Q: The target is a carrier domain-containing protein from Marinobacterium.

Target sequence: MNETAKNSEQILAILKRELGNIAPEADLDALEPSLDVREELDIDSFDFVRYIAAVCETLETDVPEQDYIEFSTLERAQRYLLR

Starting nanobody, numbered sequentially along the chain: QVQLVESGGGLVQAGGSLRLSCAASGRTNGILAMGWFRQAQGKEREFVATILWSSGITYYTNSVKGRFTISRDDATNTVYLQMNSLKPEDTAIYYCAAVILRPRLGGTTTYSDLYWGQGTQVTVSS

Structure prediction before any mutation:
């Protein structure tokens, strides 16, 4: 795994970018990191799965399906990926 | 190269049931999830249900919870949508979708491909 990709600021930027690819009309800078991204951006669970897959692709990592819930908010996902 | 072939659509009376099937064929190793979307005439396509392939975890849009059930058969790479208590507002073209993870050349990670079926018409008469 690339250690520079685990920088907290870099991880958040990647999360926002990949989420913006799914929800291109969203104002991701206005999205509160503690709020549920699916509810706030009105994205469905299929797109949620695609978002996680895209993040995993970019970070060259693997996330088990049991851990997808950690991606419900930006801050949870960021914290998960810094482990 | 993956093909998704839906079947099971048709005309049904309100309150009735239909079961949709979608079989994935071709390079199907690595299915992450399969699901169903629908598009009513004059409306945007909307999510209906998805199932995570390894775990069997399911998600549904609120309007179908308790009435629709998604399931899968690993052996045949087939996803099903059992639709009960159908309402006229369920009338739509139903599309199967699949997300398949592919190995990266020279790495230990994957990338994802998205595939769509041709759609099957469901019409619920009142």
């Amino acid at each position: 795994m690339n250690e520079t990709a685990k920088n907290s600021e870099q991880i958040l930027a990647i999360l926002k970018r990949e989420l913006g690819n799914i929800a291109p009309e969203a104002d991701l800078d206005a999205l509160e990191p503690s709020l549920d991204v699916r509810e706030e951006l009105d994205i469905d669970s299929f797109d949620f799965v695609r978002y996680i897959a895209a993040v995993c692709e970019t970070l060259e990592t693997d996330v088990p399906e049991q851990d997808y819930i950690e991606f419900s908010t930006l801050e949870r996902a960021q914290r998960y990926l810094l482990r | 190269q993956v093909q998704l072939v839906e079947s099971g659509g048709g005309l049904v009376q309100a309150g009735g049931s239909l079961r949709l099937s979608c079989a994935a064929s071709g390079r199907t190793n690595g299915i992450l999830a399969m699901g169903w979307f629908r598009q009513a005439q004059g409306k945007e396509r909307e999510f209906v249900a998805t199932i995570l392939w390894s775990s069997g975890i399911t998600y549904y849009t609120n309007s179908v919870k308790g009435r629709f059930t998604i399931s899968r058969d690993d052996a045949t790479n087939t996803v099903y949508l059992q639709m009960n208590s159908l309402k006229p507002e369920d009338t739509a073209i139903y599309y199967c979708a699949a997300v398949i993870l592919r190995p990266r050349l020279g790495g230990t990670t994957t990338y994802s491909d998205l595939y769509w079926g041709q759609g099957t018409q469901v019409t619920v008469s009142s």

A: All structures and binding outcomes here are computed predictions, not laboratory measurements.

Q: What do Ser54Lys in the nanobody's CDR2 and Leu105Ala in CDR3 do together?

A: This candidate comes out ahead in the prediction and becomes the template, the design that later mutations build on. Ser54's backbone hydrogen bond to target Glu65 gives way to a faint contact, and neither Leu105 nor Ala105 steadily touches the target. The contacts don't explain the gain, and neither mutation can be credited alone.

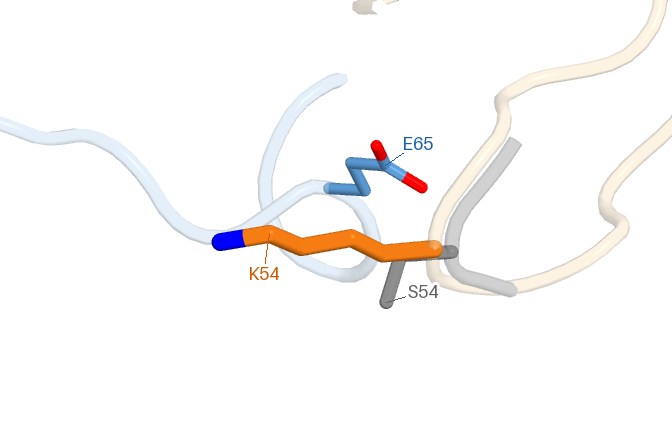
Ser54Lys beside Glu65, with the old side chain gray, the new one orange and the target blue. The close-ups each come from a single predicted structure, whose polar contacts are dashed; the text counts only contacts that most of the models share.

Q: What about Leu114Gln in CDR3?

A: It is far inferior by the score. Leucine rests against target Phe46; glutamine also does, and adds packing and a hydrogen bond with target Arg50. That bond probably cannot repay the cost of a polar amide beside an aromatic ring.

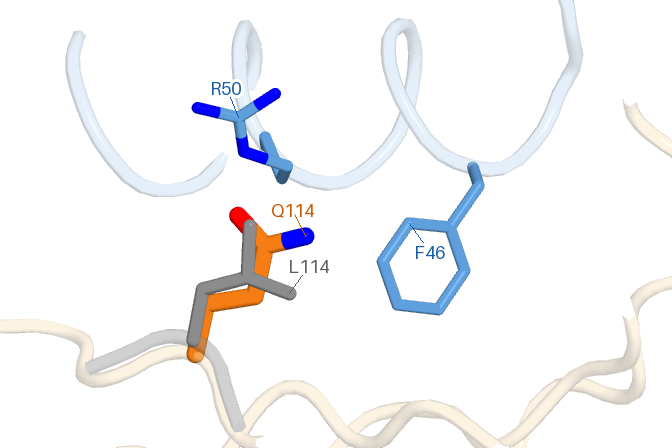
Leu114Gln with target Phe46 and Arg50.

Q: And reversing a CDR3 charge with Arg104Glu?

A: The model makes binding less likely. Arginine forms a salt bridge with target Glu57, while glutamate holds no stable contact, plausibly because like charges repel. Nanobody Thr50 gains a hydrogen bond to target Ser45, but Leu52 and Thr109 lose their packing against target Val49 and Glu60, respectively.

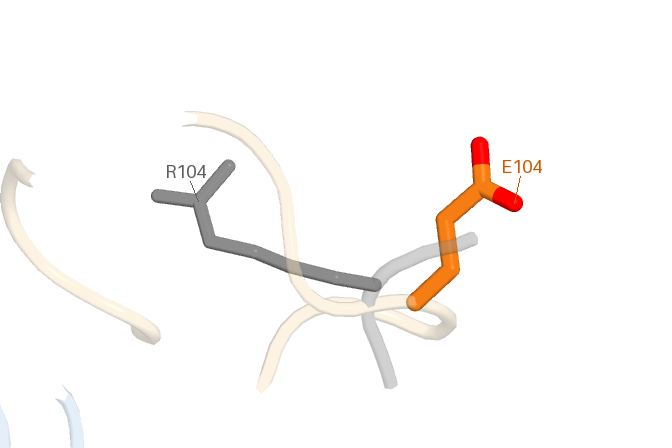
Arg104Glu, with the old binder laid onto the new pose and no target residue close enough to draw.

Q: How does Arg104Phe compare with the template?

A: It falls far behind in the prediction. The salt bridge to target Glu57 disappears, the ring finds no lasting partner, and nanobody Thr50 leaves target Phe46. Both replacements suggest that positive charge matters here.

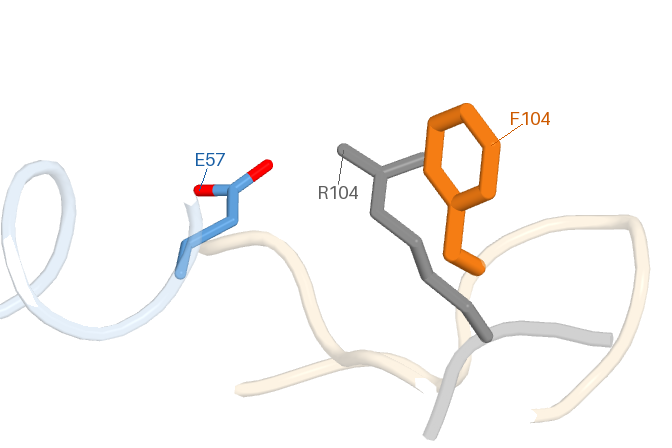
Arg104Phe with target Glu57.

Q: What happens with Ser112Arg, also in CDR3?

A: The candidate is inferior by the score. Serine only grazes target Ala53 and Glu57, whereas arginine lies against Ala53 and Ala54 and forms a salt bridge with Glu57. Despite those additions, a long, charged side chain may fit poorly so close to the helix.

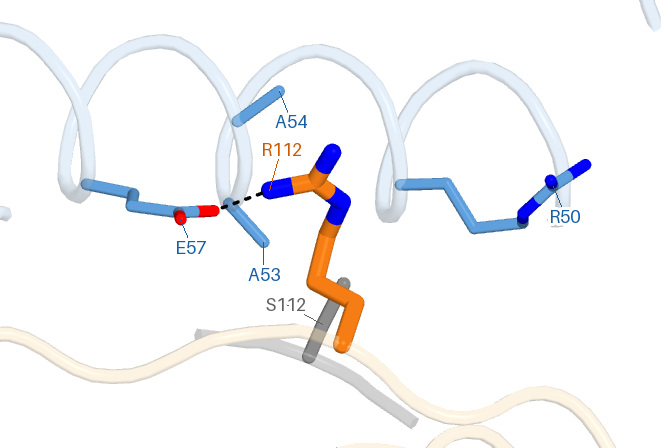
Ser112Arg with target Arg50, Ala53, Ala54 and Glu57.

Q: And Thr109Val in the same loop?

A: Binding becomes much less likely, by the model. Threonine sits against target Glu60, but valine merely brushes Glu57, and nanobody Thr50 loses target Phe46. The two side chains have similar shapes, so the hydroxyl probably suits this acidic patch better than a methyl.

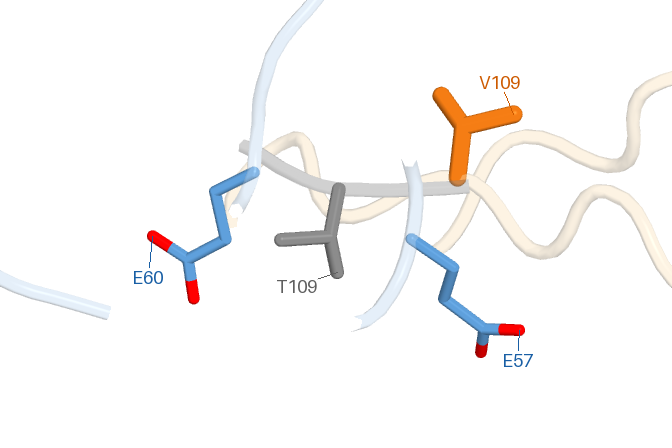
Thr109Val with target Glu57 and Glu60.

Q: What comes of pairing Leu52Phe with Trp53Asp in CDR2?

A: The pair lands far behind in the prediction. Phenylalanine keeps leucine's contacts with target Val49, Glu65 and Tyr68. Aspartate makes a backbone hydrogen bond to Glu65, which tryptophan hardly reaches. Crowding by the ring or repulsion between the acids could be responsible, but the two effects cannot be separated.

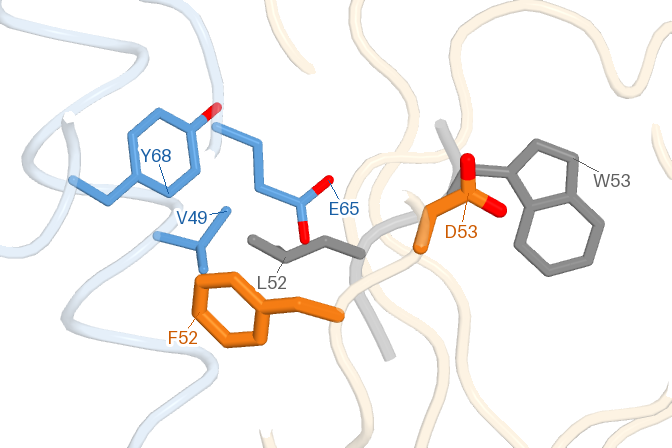
Leu52Phe and Trp53Asp with target Val49, Glu65 and Tyr68.

Q: And Leu52Gln combined with Thr109Arg?

A: By the score, this is far inferior. Gln52 loses target Val49 and only skims Glu65 and Tyr68, while Arg109 gives up target Glu60. Elsewhere, nanobody Ala33 gains contact with Val49 and Lys54 with Glu65, but Phe47 leaves target Ser45. Both mutated positions lose packing, so either could be at fault.

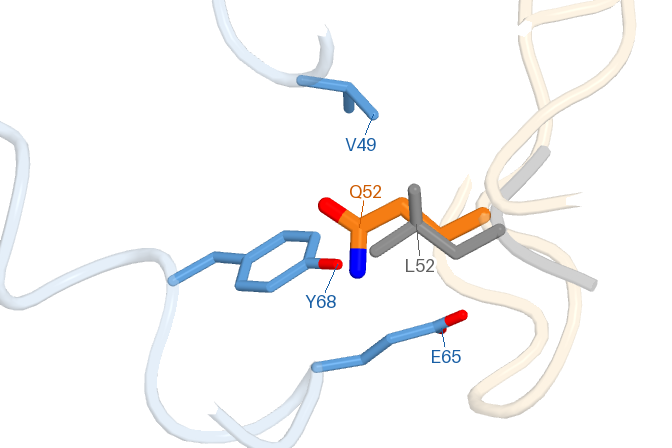
Leu52Gln with target Val49, Glu65 and Tyr68.

Q: How does Lys54Thr fare alongside Tyr111Asp in CDR3?

A: The model finds this candidate far less likely to bind. Thr54 regains the backbone hydrogen bond to target Glu65, and Asp111 trades tyrosine's packing against target Glu57 for a salt bridge with Arg50. Meanwhile the nanobody loses Arg104's bridge to Glu57, Thr109's contact with Glu60 and Thr50's with Ser45. A displaced CDR3 may be the cost, though neither mutation is isolated.

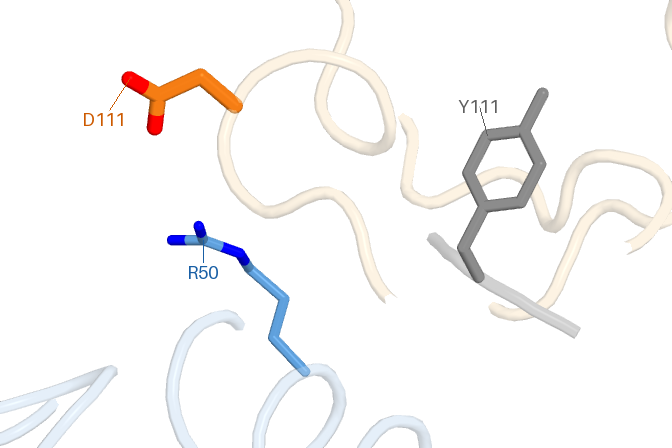
Tyr111Asp with target Arg50, the old binder laid onto the new pose.

Q: What does Leu32Ile do in CDR1?

A: It comes out behind in the prediction. Both isomers touch target Val49, and nanobody Trp53 gains a backbone hydrogen bond to target Glu65. However, nanobody Thr50 loses Phe46 and Leu52 loses Val49, suggesting that branching nearer the backbone disturbs neighboring packing.

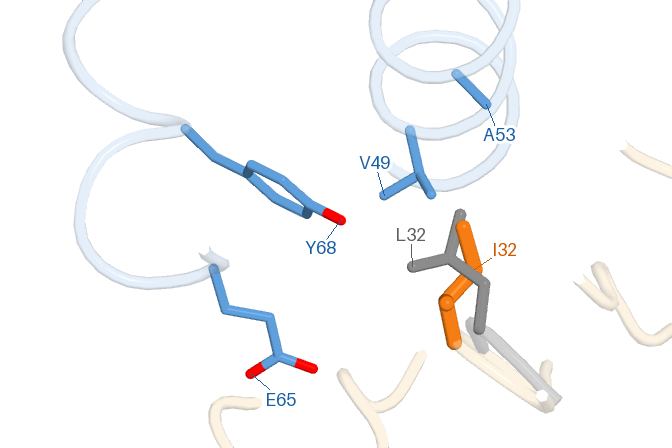
Leu32Ile with target Val49, Ala53, Glu65 and Tyr68.

Q: And Thr50Lys in CDR2?

A: It is much inferior by the score. Lysine keeps threonine's contacts with target Ser45 and Phe46 and hydrogen-bonds to Ser45's side chain and backbone. Nanobody Ile57 also reaches target Gln66, but Phe47, Leu52 and Tyr59 lose target Asp44, Val49 and Ser45, respectively. The longer side chain probably pushes the surrounding surfaces apart.

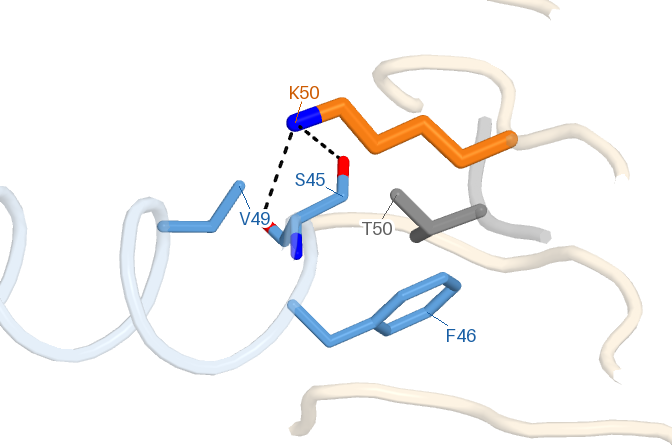
Thr50Lys with target Ser45, Phe46 and Val49.

Q: What about Leu101Ile in CDR3?

A: Binding is less likely, by the model. Either residue only grazes target Ala53, so the contacts offer no explanation.

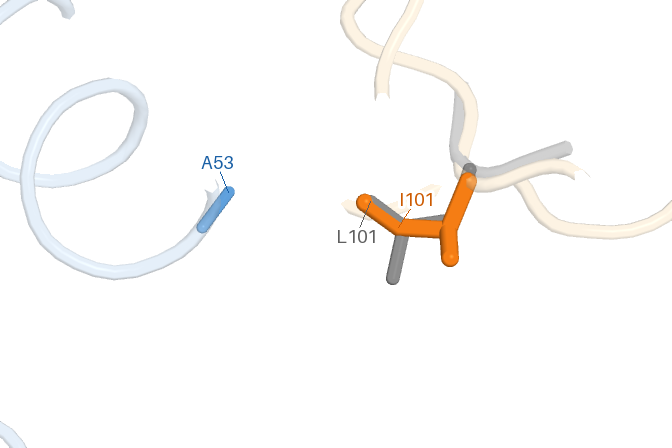
Leu101Ile with target Ala53.

Q: And Val99Ile, nearby in that loop?

A: This candidate is superior by the score and becomes the template. Isoleucine keeps valine's contacts with target Phe46 and Arg50 and also reaches Val49. Its extra carbon appears to fill space against the hydrophobic face of the helix.

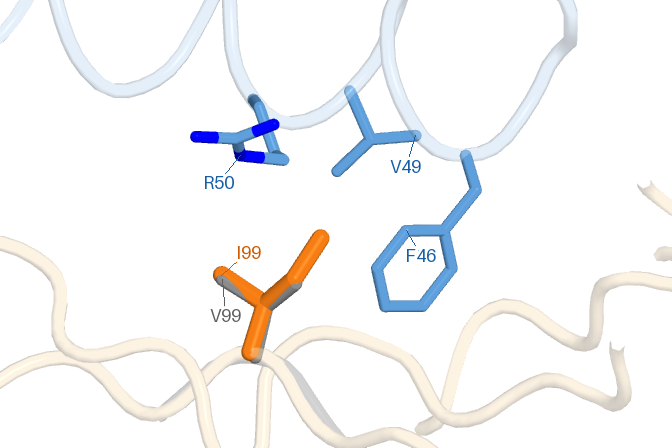
Val99Ile with target Phe46, Val49 and Arg50.

Q: What does Asp113Tyr do in CDR3?

A: It comes out ahead in the prediction and joins the template. Neither residue stays in contact with the target, so any explanation is indirect. Removing a negative charge near an acidic target might help, as might a change in loop shape.

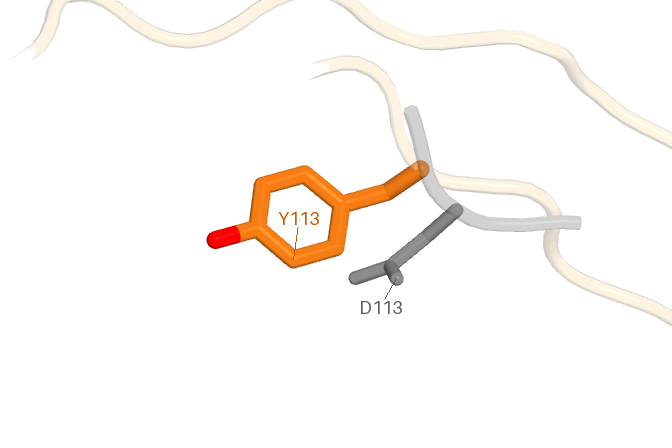
Asp113Tyr, with no target residue close enough to draw.

Q: With Tyr113 in place, what happens on reverting with Ile99Val?

A: The model makes binding far less likely. Valine retains target Phe46 and Arg50 but loses Val49, and nanobody Lys54 loses a backbone hydrogen bond that it makes to target Glu65 in this template. This supports the idea that isoleucine's longer reach matters.

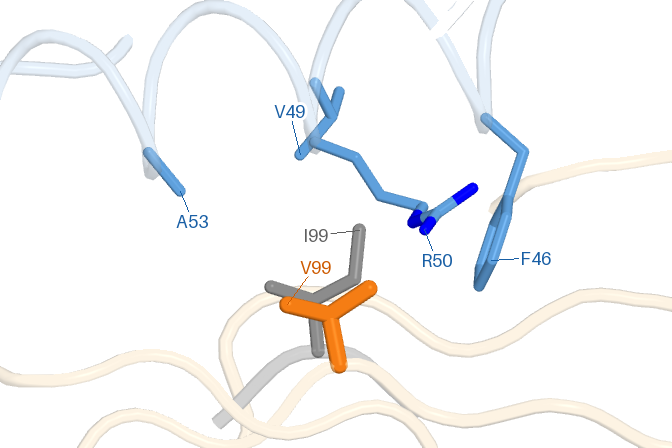
Ile99Val with target Phe46, Val49, Arg50 and Ala53.

Q: How about Ala33Tyr in CDR1 with Trp53Asn in CDR2?

A: The candidate drops far behind in the prediction. In the template, Ala33 lightly touches target Phe46 and Val49, and Trp53 brushes Glu65. The mutated nanobody cannot be placed reliably, so its contacts are unknown. Tyrosine may be too bulky, but losing tryptophan could also matter.

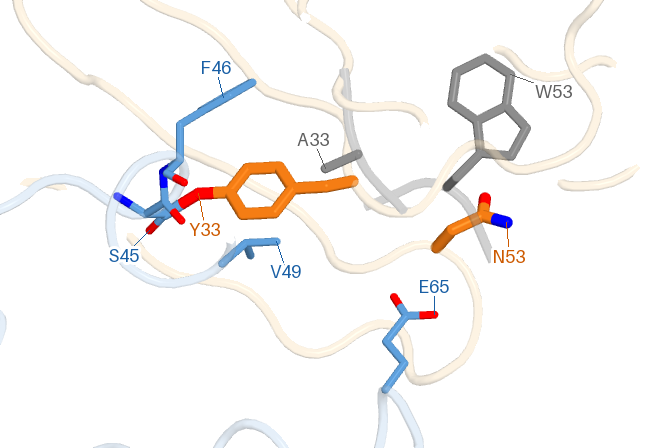
Ala33Tyr and Trp53Asn with target Ser45, Phe46, Val49 and Glu65.

Q: And Ser112Lys?

A: It is inferior by the score. In this template, serine rests against target Ala53 and hydrogen-bonds to Glu57 through both backbone and side chain. Lysine adds contact with Ala54 but loses the side-chain bond, while nanobody Lys54 and Ser55 lose their backbone bonds to target Glu65. As with arginine, a long cation seems a poorer fit than serine.

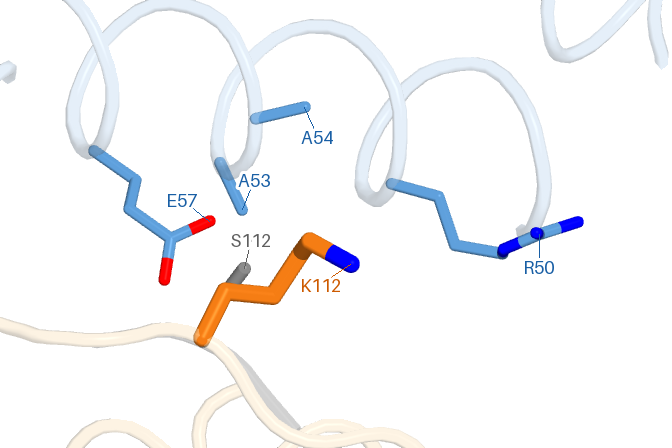
Ser112Lys with target Arg50, Ala53, Ala54 and Glu57.

Q: Which design is best overall?

A: The template carrying Ser54Lys, Val99Ile, Leu105Ala and Asp113Tyr comes out far ahead of the start in the prediction, with a confidently modelled interface.

Final sequence: QVQLVESGGGLVQAGGSLRLSCAASGRTNGILAMGWFRQAQGKEREFVATILWKSGITYYTNSVKGRFTISRDDATNTVYLQMNSLKPEDTAIYYCAAIILRPRAGGTTTYSYLYWGQGTQVTVSS

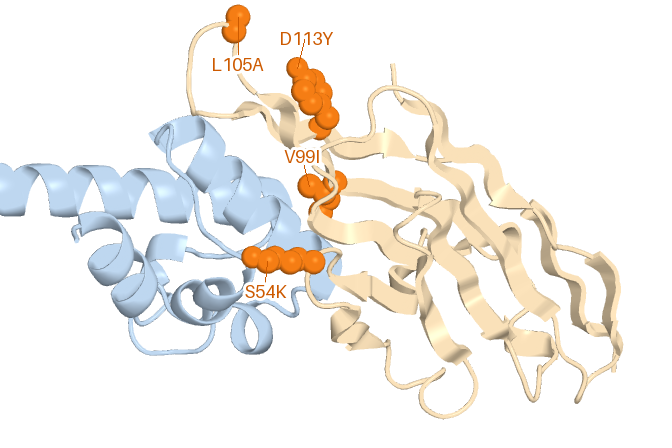
The final complex, with the target pale blue, the binder pale orange and side chains that differ from the start as orange spheres.

Q: What does this target want from a binder?

A: The predictions favor close hydrophobic packing around target Phe46 and Val49. Nanobody Phe37, Phe47, Ala97, Ile99 and Leu114 surround Phe46, while Leu32 and Ile99 meet Val49. Position 99 prefers isoleucine to valine, 32 prefers leucine to isoleucine, and 114 prefers leucine to glutamine. A compact Thr50 hydrogen-bonds to target Ser45, with Tyr59 alongside.

The target's acidic patches take a mix of packing and polar contacts. Nanobody Leu52, Lys54 and Ser55 engage Glu65. Around target Glu57 and Glu60, the model favors a positive Arg104, whose salt bridge is with Glu60 in the final design, the small hydroxyl-bearing Thr109 and Ser112, and the ring of Tyr111. Tyrosine is preferred to aspartate at nanobody position 113, even without direct contact.

The predictions argue against long cations at nanobody positions 50 and 112, against removing the positive charge at 104, and against adding a hydrogen bond or salt bridge at the expense of the surrounding fit.